Researcher: A phenylalanine stands out on one helix of our target, inosine-5'-monophosphate dehydrogenase from Lacipirellulaceae. The target sequence is: MLTTAQIMTTDVVTISSTATIQDAIELLVRRRISGLPVIGPTGQLVGIITEFALLAMAYDQDLQDDPIERHMTRDVITVDSSDSISRATDLFILHRVRRLPVVEGGRLVGLLSRHDILNALISERAPVCTA

The starting minibinder, our first reference, is: MSEREIIRRLFELKEKFDNGTFTREDLKEAARLFRELWRRREAREEAGEEEDEEVEKLFGKLDY

Here is the predicted structure of the unmutated complex.
């Protein structure tokens, strides 16, 4: 049985909960990504803030110096690194999210996308296809 | 407008954002709706009130 850890992306761009809204906007633009897991002082996943939310805030100069933690989504839907891809699939269907942060003991260890699951299922159905 | 209605509207705007039909007027509306949600969150925290579980669940689906 495939686990989330076996198929997840581990090169995850994150941002500190004490960083500012301006910092988040700059990072998203520079890295060309659509969302940022927010990391607390001990490496724990404490929230998510997305391109959509940041764009909505970008025009409000009063918000730019605010800490991200004030404006982030705090109830983050996650999977554990040991969860099966079947459970991850259920969560994607139930919650209509594009990506699921993968946690291990509260720490962010990766990101899982629907494409990661589809790629794994195709690979499981057939032997690894070479180029 | 209830928080549930605000979040539902943000979902509609998010869909427009994702499919490329998002306009400047949509941006203004999204900004106003997010500001209202955060204002209500701050008010609840200041009053020591618990978050609405249904609203939190819906809000969590909006982002990622």
């Amino acid at each position: 049985m495939l686990t989330t850890a076996q198929i997840m992306t581990t090169d995850v761009v994150t941002i500190s909960s004490t960083a500012t809204i301006q910092d988040a906007i700059e990072l998203l633009v520079r890295r060309r990504i659509s969302g940022l897991p927010v990391i607390g002082p001990t490496g724990q996943l404490v929230g998510i803030i997305t391109e959509f939310a940041l764009l909505a805030m970008a025009y409000d100069q009063d918000l730019q110096d605010d800490p991200i933690e004030r404006h982030m989504t705090r109830d983050v839907i996650t999977v554990d690194s040991s969860d099966s891809i079947s459970r991850a699939t259920d969560l994607f269907i139930l919650h209509r999210v594009r990506r699921l942060p993968v946690v291990e003991g509260g720490r962010l260890v990766g990101l899982l996308s629907r494409h990661d699951i589809l790629n794994a299922l195709i690979s499981e159905r057939a032997p690894v296809c070479t180029a | 407008m209830s928080e549930r209605e605000i979040i539902r509207r943000l979902f509609e705007l998010k869909e427009k954002f994702d499919n490329g039909t998002f306009t400047r007027e949509d941006l203004k509306e999204a900004a106003r709706l997010f500001r209202e949600l955060w204002r209500r969150r701050e008010a609840r925290e200041e009053a020591g009130e618990e978050e609405d579980e249904e609203v939190e669940k819906l809000f969590g689906k909006l982002d990622y």

Modeller: Every structure and outcome here is computed from models of the pair, not measured. The starting binder has no reliable docking position.

Researcher: Would Phe34Leu + Arg41Lys + Asp63Glu be a gain or a loss for binding?

Modeller: A predicted loss. The swaps are conservative, two in the binder's second helix and one in its third, but neither design docks convincingly, so contacts cannot explain it.

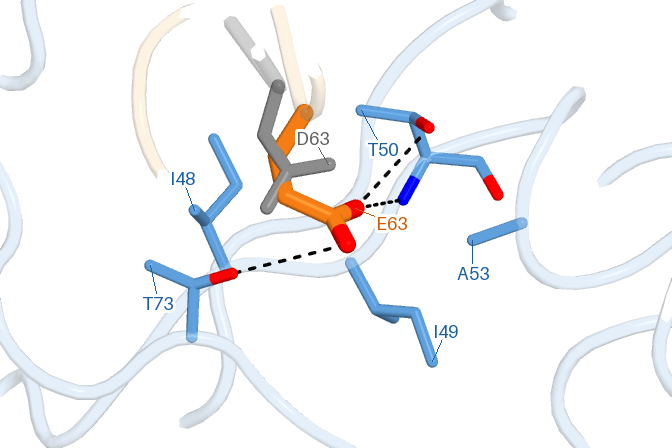
Asp63Glu near target Ile48, Thr50 and Thr73, with the old side chain gray, the new one orange and target residues blue. The close-ups each come from a single predicted structure, whose polar contacts are dashed; the text counts only contacts that most of the models share.

Researcher: Would Lys14Arg + Arg35Pro + Glu42Asp compromise the binder's hold?

Modeller: Yes, the modelled hold weakens. Proline could disturb the second helix, but the mutant's placement is too uncertain to assign blame.

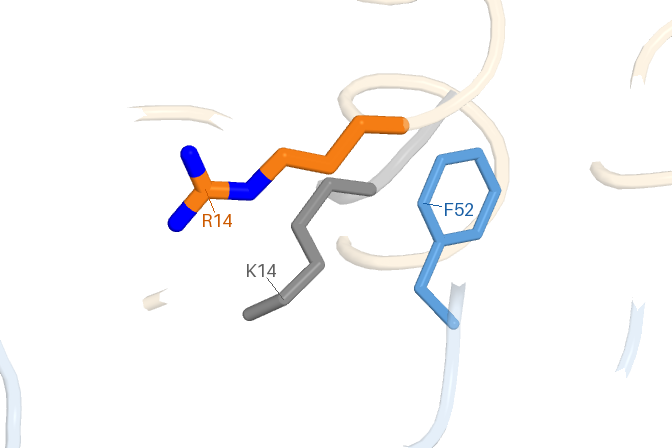
Lys14Arg beside target Phe52.

Researcher: How would Arg35Ile alone change the interaction?

Modeller: It is predicted to weaken it. The second helix trades a positive charge for a branched hydrocarbon, again without a trustworthy pose.

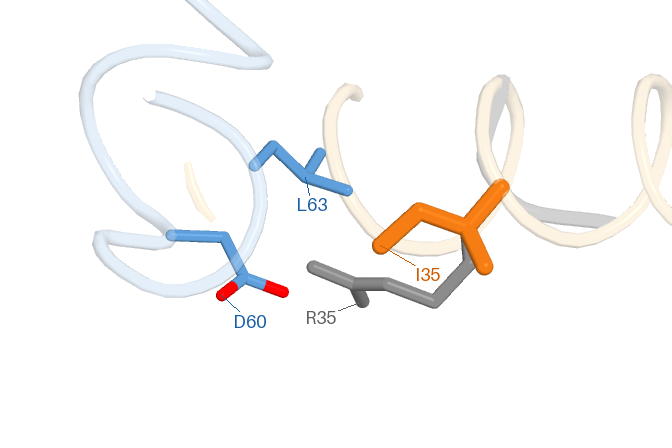
Arg35Ile near target Asp60 and Leu63.

Researcher: Is Leu10Met + Leu13Lys + Glu45Trp tolerated without loss of affinity?

Modeller: No, predicted affinity falls. The first helix gains a charge and the second a bulky ring, but docking remains unresolved, as does the cause.

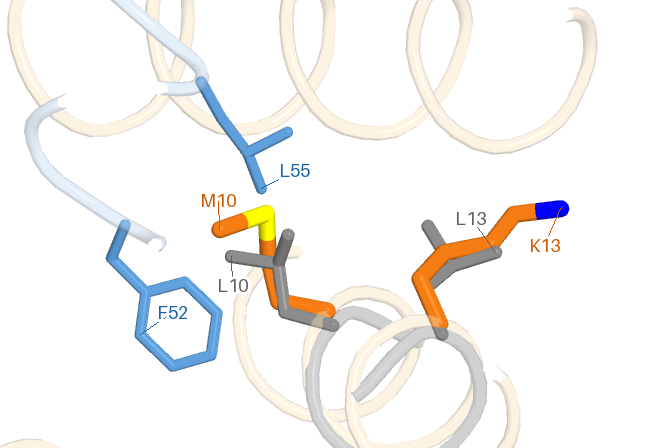
Leu10Met and Leu13Lys near target Phe52 and Leu55, with the old binder laid onto the new pose.

Researcher: Which way does Trp38Pro shift affinity?

Modeller: Upward, in the prediction, and this becomes the reference. The binder now settles, with Pro38 in its second helix against target Arg70 and His71. Perhaps tryptophan was too bulky, or proline reshapes the helix usefully.

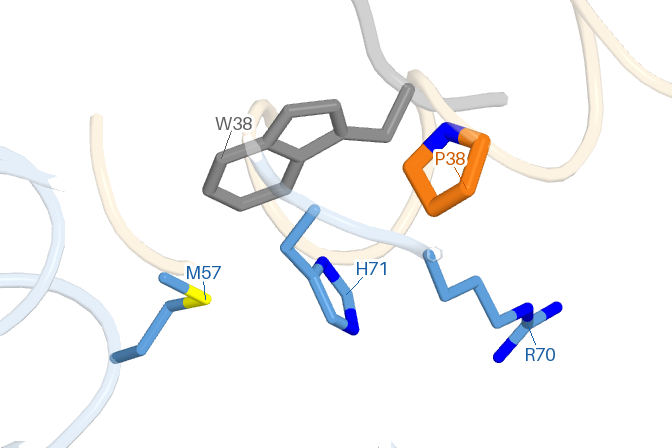
Trp38Pro with target Met57, Arg70 and His71.

Researcher: Is Phe17Tyr + Phe34Tyr + Tyr64Gln a gain or a loss?

Modeller: A computed gain, and all three carry forward. Tyr17 keeps the packing on target Phe52 and Leu55. Tyr34 still covers target Ala53, Ala56 and Met57, but leaves Phe52. At the binder's tip, Gln64 gives up target Pro101, keeps the hydrogen bond to Ile77's backbone, and adds bonds to the Arg98 and Arg99 backbone. An amide suits exposed backbone, though no swap is tested alone.

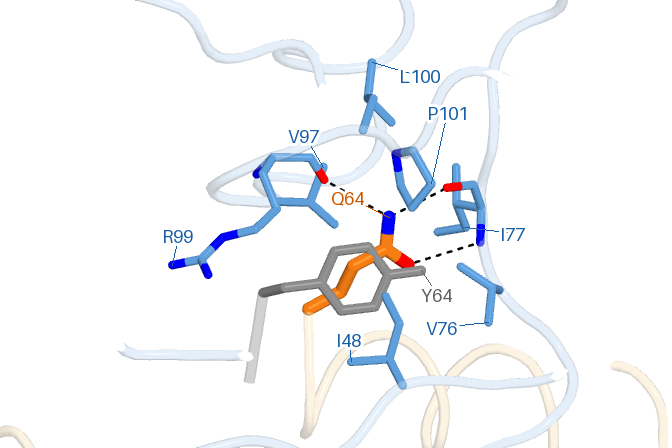
Tyr64Gln among target Ile48, Ile77, Val97 and Arg99.

Researcher: Would Asp63Glu by itself compromise the hold?

Modeller: Unlikely; the predicted hold is about the same, so the reference stands. Both acids hydrogen-bond to target Thr50 and lie against Thr73. Glutamate adds a bond to Thr50's backbone but packs less on that residue.

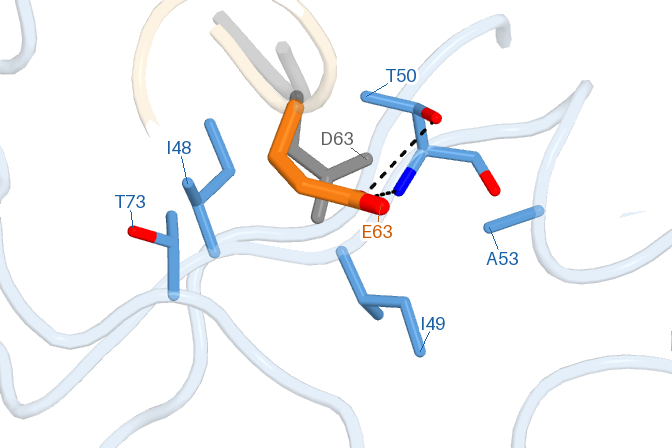
Asp63Glu beside target Thr50 and Thr73.

Researcher: How would Ala30Glu + Pro38His + Lys57Ala change the interaction?

Modeller: It would weaken it greatly, by prediction. His38 still meets target Arg70 and His71, and position 57 contributes little either way. Glu30 presses a charge against target Phe52 and Ala56, which is plausibly costly. Binder Arg35 also loses its salt bridge to target Asp62, and binder Leu27 and Tyr34 lose some packing.

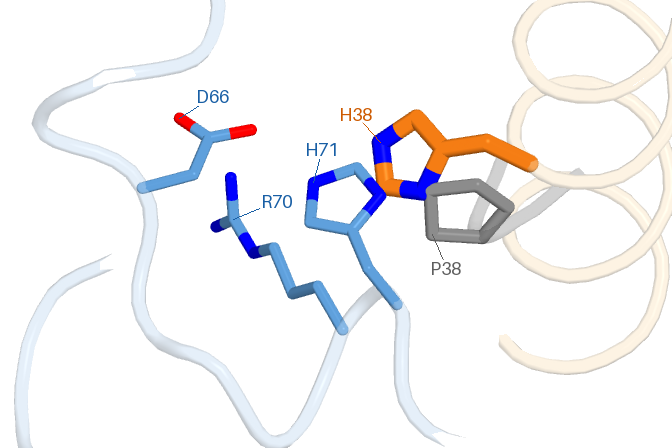
Pro38His near target Arg70 and His71.

Researcher: Is Ala31Leu + Pro38Ala tolerated?

Modeller: No, modelled affinity drops sharply. Leu31 packs on target Ala56 and Asp60, which alanine only grazed, while Ala38 nearly loses target Arg70 and His71. Binder Arg35's salt bridge breaks again. Both mutants that replace Pro38 suffer, suggesting it positions this helix, though each carries other swaps.

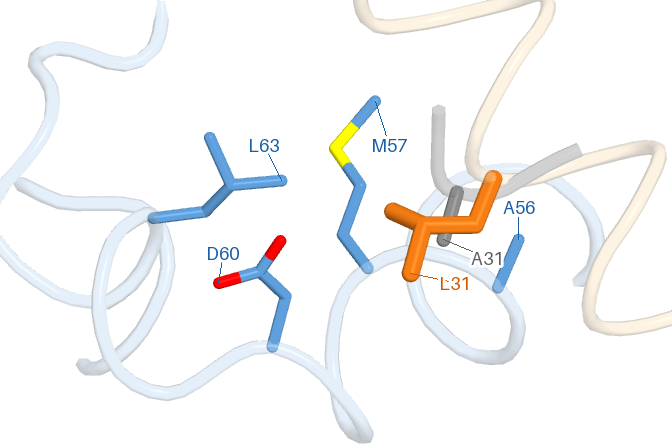
Ala31Leu among target Ala56, Met57, Asp60 and Leu63.

Researcher: Which way does Ala31Ser + Leu62Ile move affinity?

Modeller: Upward, as computed, giving a new reference. Ser31 hydrogen-bonds to the backbone of target Ala56, so a small polar group may fit where leucine perhaps crowded. In the third helix, Leu62 only brushed target Thr50, whereas Ile62 packs on target Phe52. Binder Asp63 also gains hydrogen bonds to target Thr73 and Thr50's backbone.

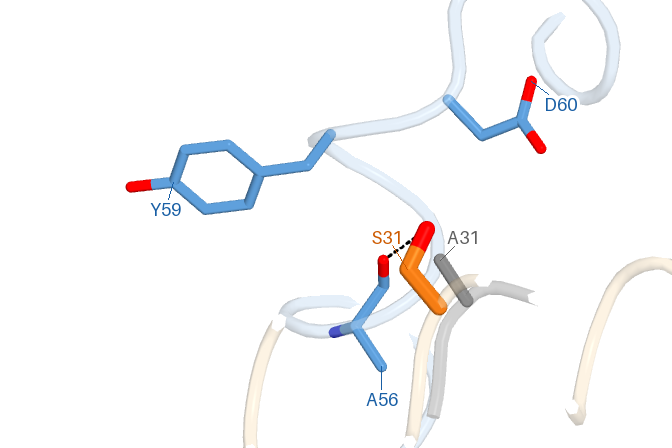
Ala31Ser near target Ala56, Tyr59 and Asp60.

Researcher: Would Leu13Phe + Glu45Lys + Ile62Pro be a gain or a loss?

Modeller: A large predicted loss. Phe13 packs more closely on target Phe52, but Pro62 abandons that ring, and Lys45 loses a faint contact with target Arg74. Binder Phe59 and Asp63 stop packing on target Thr73, so proline may be distorting the third helix.

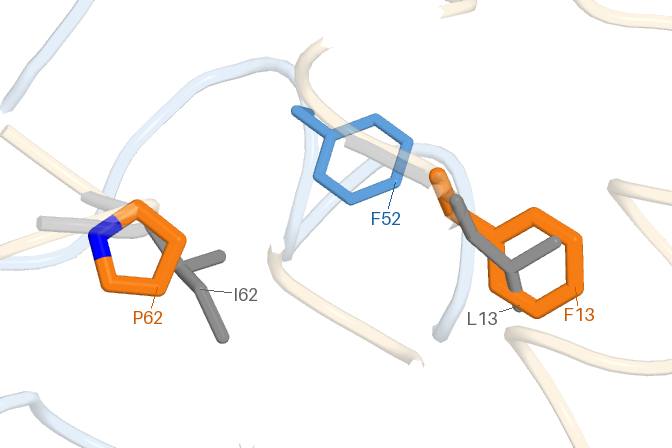
Ile62Pro and Leu13Phe around target Phe52.

Researcher: Would Asp63Glu loosen the hold of this reference?

Modeller: Probably not; the modelled hold barely changes, and Asp63 stays. Glutamate keeps the bonds to target Thr50 and loses the one to Thr73, while binder Gly60's backbone picks one up there, possibly compensating.

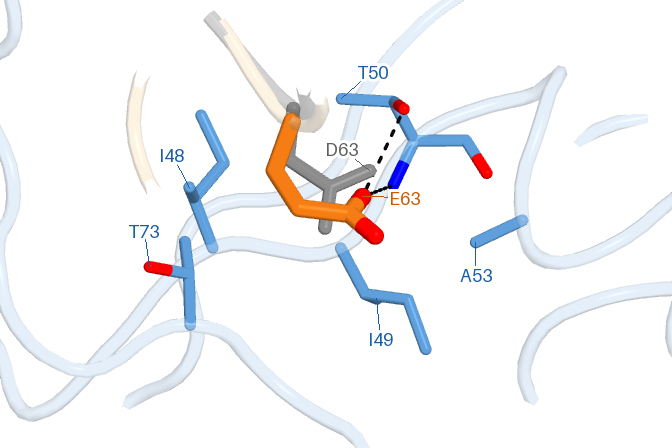
Asp63Glu with target Thr50 and Thr73.

Researcher: How would Phe59Leu + Gly60Asn + Lys61Arg alter the interaction?

Modeller: It is expected to strengthen it, and this mutant becomes the reference. Leu59 keeps target Thr73 but leaves Met72. Where glycine hardly reached the target, Asn60 hydrogen-bonds to Asp75's backbone and packs on Ile77. Arg61 moves from the edge of target His95 to lie against Arg96, despite their like charges. Asn60 is a plausible contributor, but the credit cannot be separated.

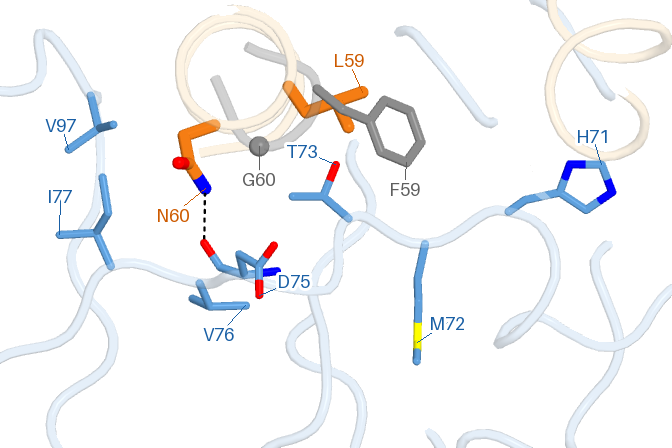
Gly60Asn and Phe59Leu near target Met72, Thr73, Asp75 and Ile77.

Researcher: Is Lys14Gly + Glu51Ala + Asn60Ala tolerated?

Modeller: No, computed affinity declines. Gly14 gives up most of lysine's packing on target Phe52, and Ala60 keeps target Ile77 but loses the Asp75 backbone bond. Those losses may outweigh removing the like-charge pairs of binder Lys14 with target Arg98 and binder Glu51 with target Asp75.

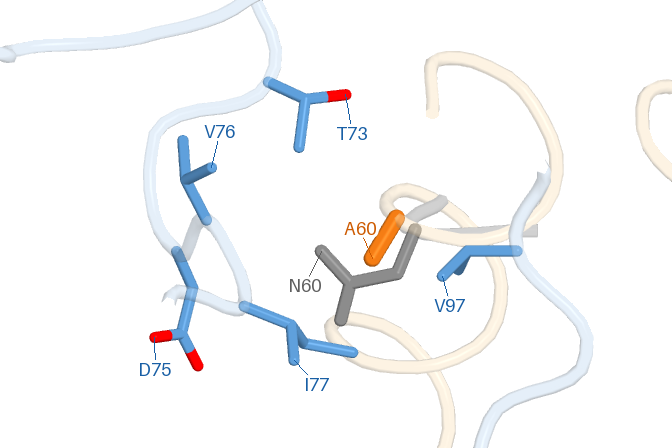
Asn60Ala near target Asp75, Val76 and Ile77.

Researcher: In which direction does Tyr17Asn + Ala30Leu + Tyr34Pro shift affinity?

Modeller: Steeply downward in the model, with no dependable pose left. Tyr17 had covered target Phe52 and Leu55 and hydrogen-bonded to target Glu51, while Tyr34 covered Ala53, Ala56 and Met57. Losing both rings probably strips the hydrophobic centre, and Leu30 may crowd a spot alanine just touched.

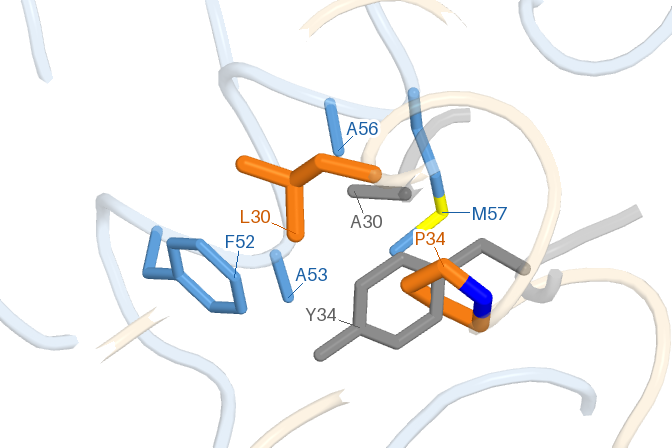
Tyr34Pro and Ala30Leu near target Phe52, Ala53, Ala56 and Met57, with the mutant laid onto the earlier design's pose.

Researcher: Is Leu13Val + Lys14Glu + Glu56Asn a gain or a loss?

Modeller: A large computed loss, which the contacts explain poorly. Val13 packs on target Phe52, and Glu14 turns repulsion from target Arg98 into a salt bridge. Against that, Asn56 sheds packing on target Asp75 along with a like charge, and binder Asp63 loses its bond to target Thr50's backbone.

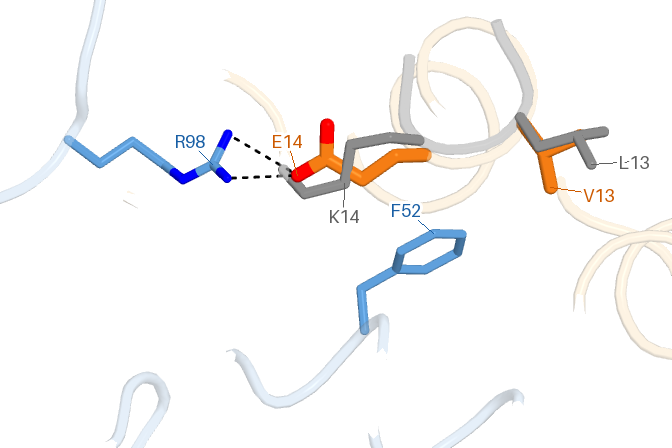
Lys14Glu and Leu13Val with target Phe52 and Arg98.

Researcher: Would Asp63Glu compromise the hold now?

Modeller: Unlikely; the predicted hold is much the same, and the reference stays. Glutamate again keeps the bonds to target Thr50 and drops the one to Thr73, while adding packing on Thr50.

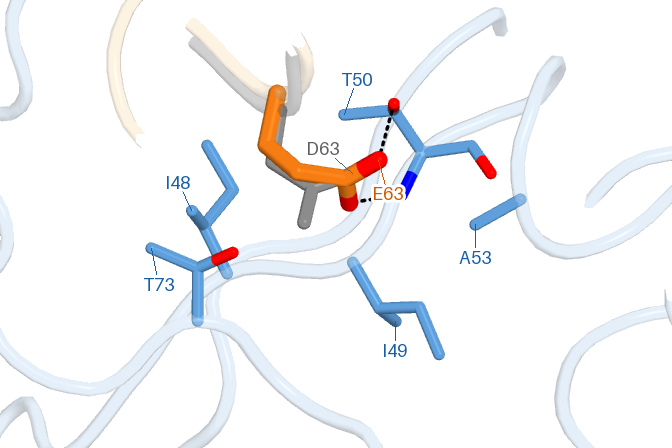
Asp63Glu next to target Thr50 and Thr73.

Researcher: Which design is best overall?

Modeller: The one combining Trp38Pro + Phe17Tyr + Phe34Tyr + Tyr64Gln + Ala31Ser + Leu62Ile + Phe59Leu + Gly60Asn + Lys61Arg. It has a confidently modelled interface and is predicted to bind far better than the start. Its sequence is: MSEREIIRRLFELKEKYDNGTFTREDLKEASRLYRELPRRREAREEAGEEEDEEVEKLLNRIDQ

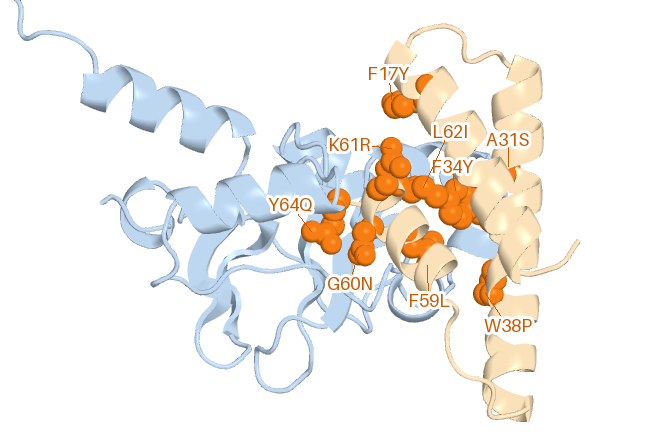
The final complex, target pale blue and binder pale orange, with side chains that differ from the start as orange spheres.

Researcher: What does this target want from a binder?

Modeller: The predictions favor nonpolar cover over the target helix running from Phe52 to Met57, supplied by aromatic rings at binder positions 17 and 34, with Phe22, Leu27, Ile62 and the stalk of Lys14. They favor proline at binder position 38 against target Arg70 and His71, and small residues at 30 and 31, with serine at 31 reaching the target's backbone.

Around that centre, the models favor amides at binder positions 60 and 64 to bond with target backbone, and either acid at 63 for target Thr50. Salt bridges line the rim: binder Arg35 with target Asp60 and Asp62, and binder Asp18, Glu42 and Glu45 with target Arg98, Arg70 and Arg74, respectively.

They disfavor mutants that replace Pro38, put proline at 34 or 62, or enlarge 30 or put leucine at 31, although those swaps all come in combinations. Removing like-charge pairs is not enough to raise predicted affinity when packing and hydrogen bonds are lost with them.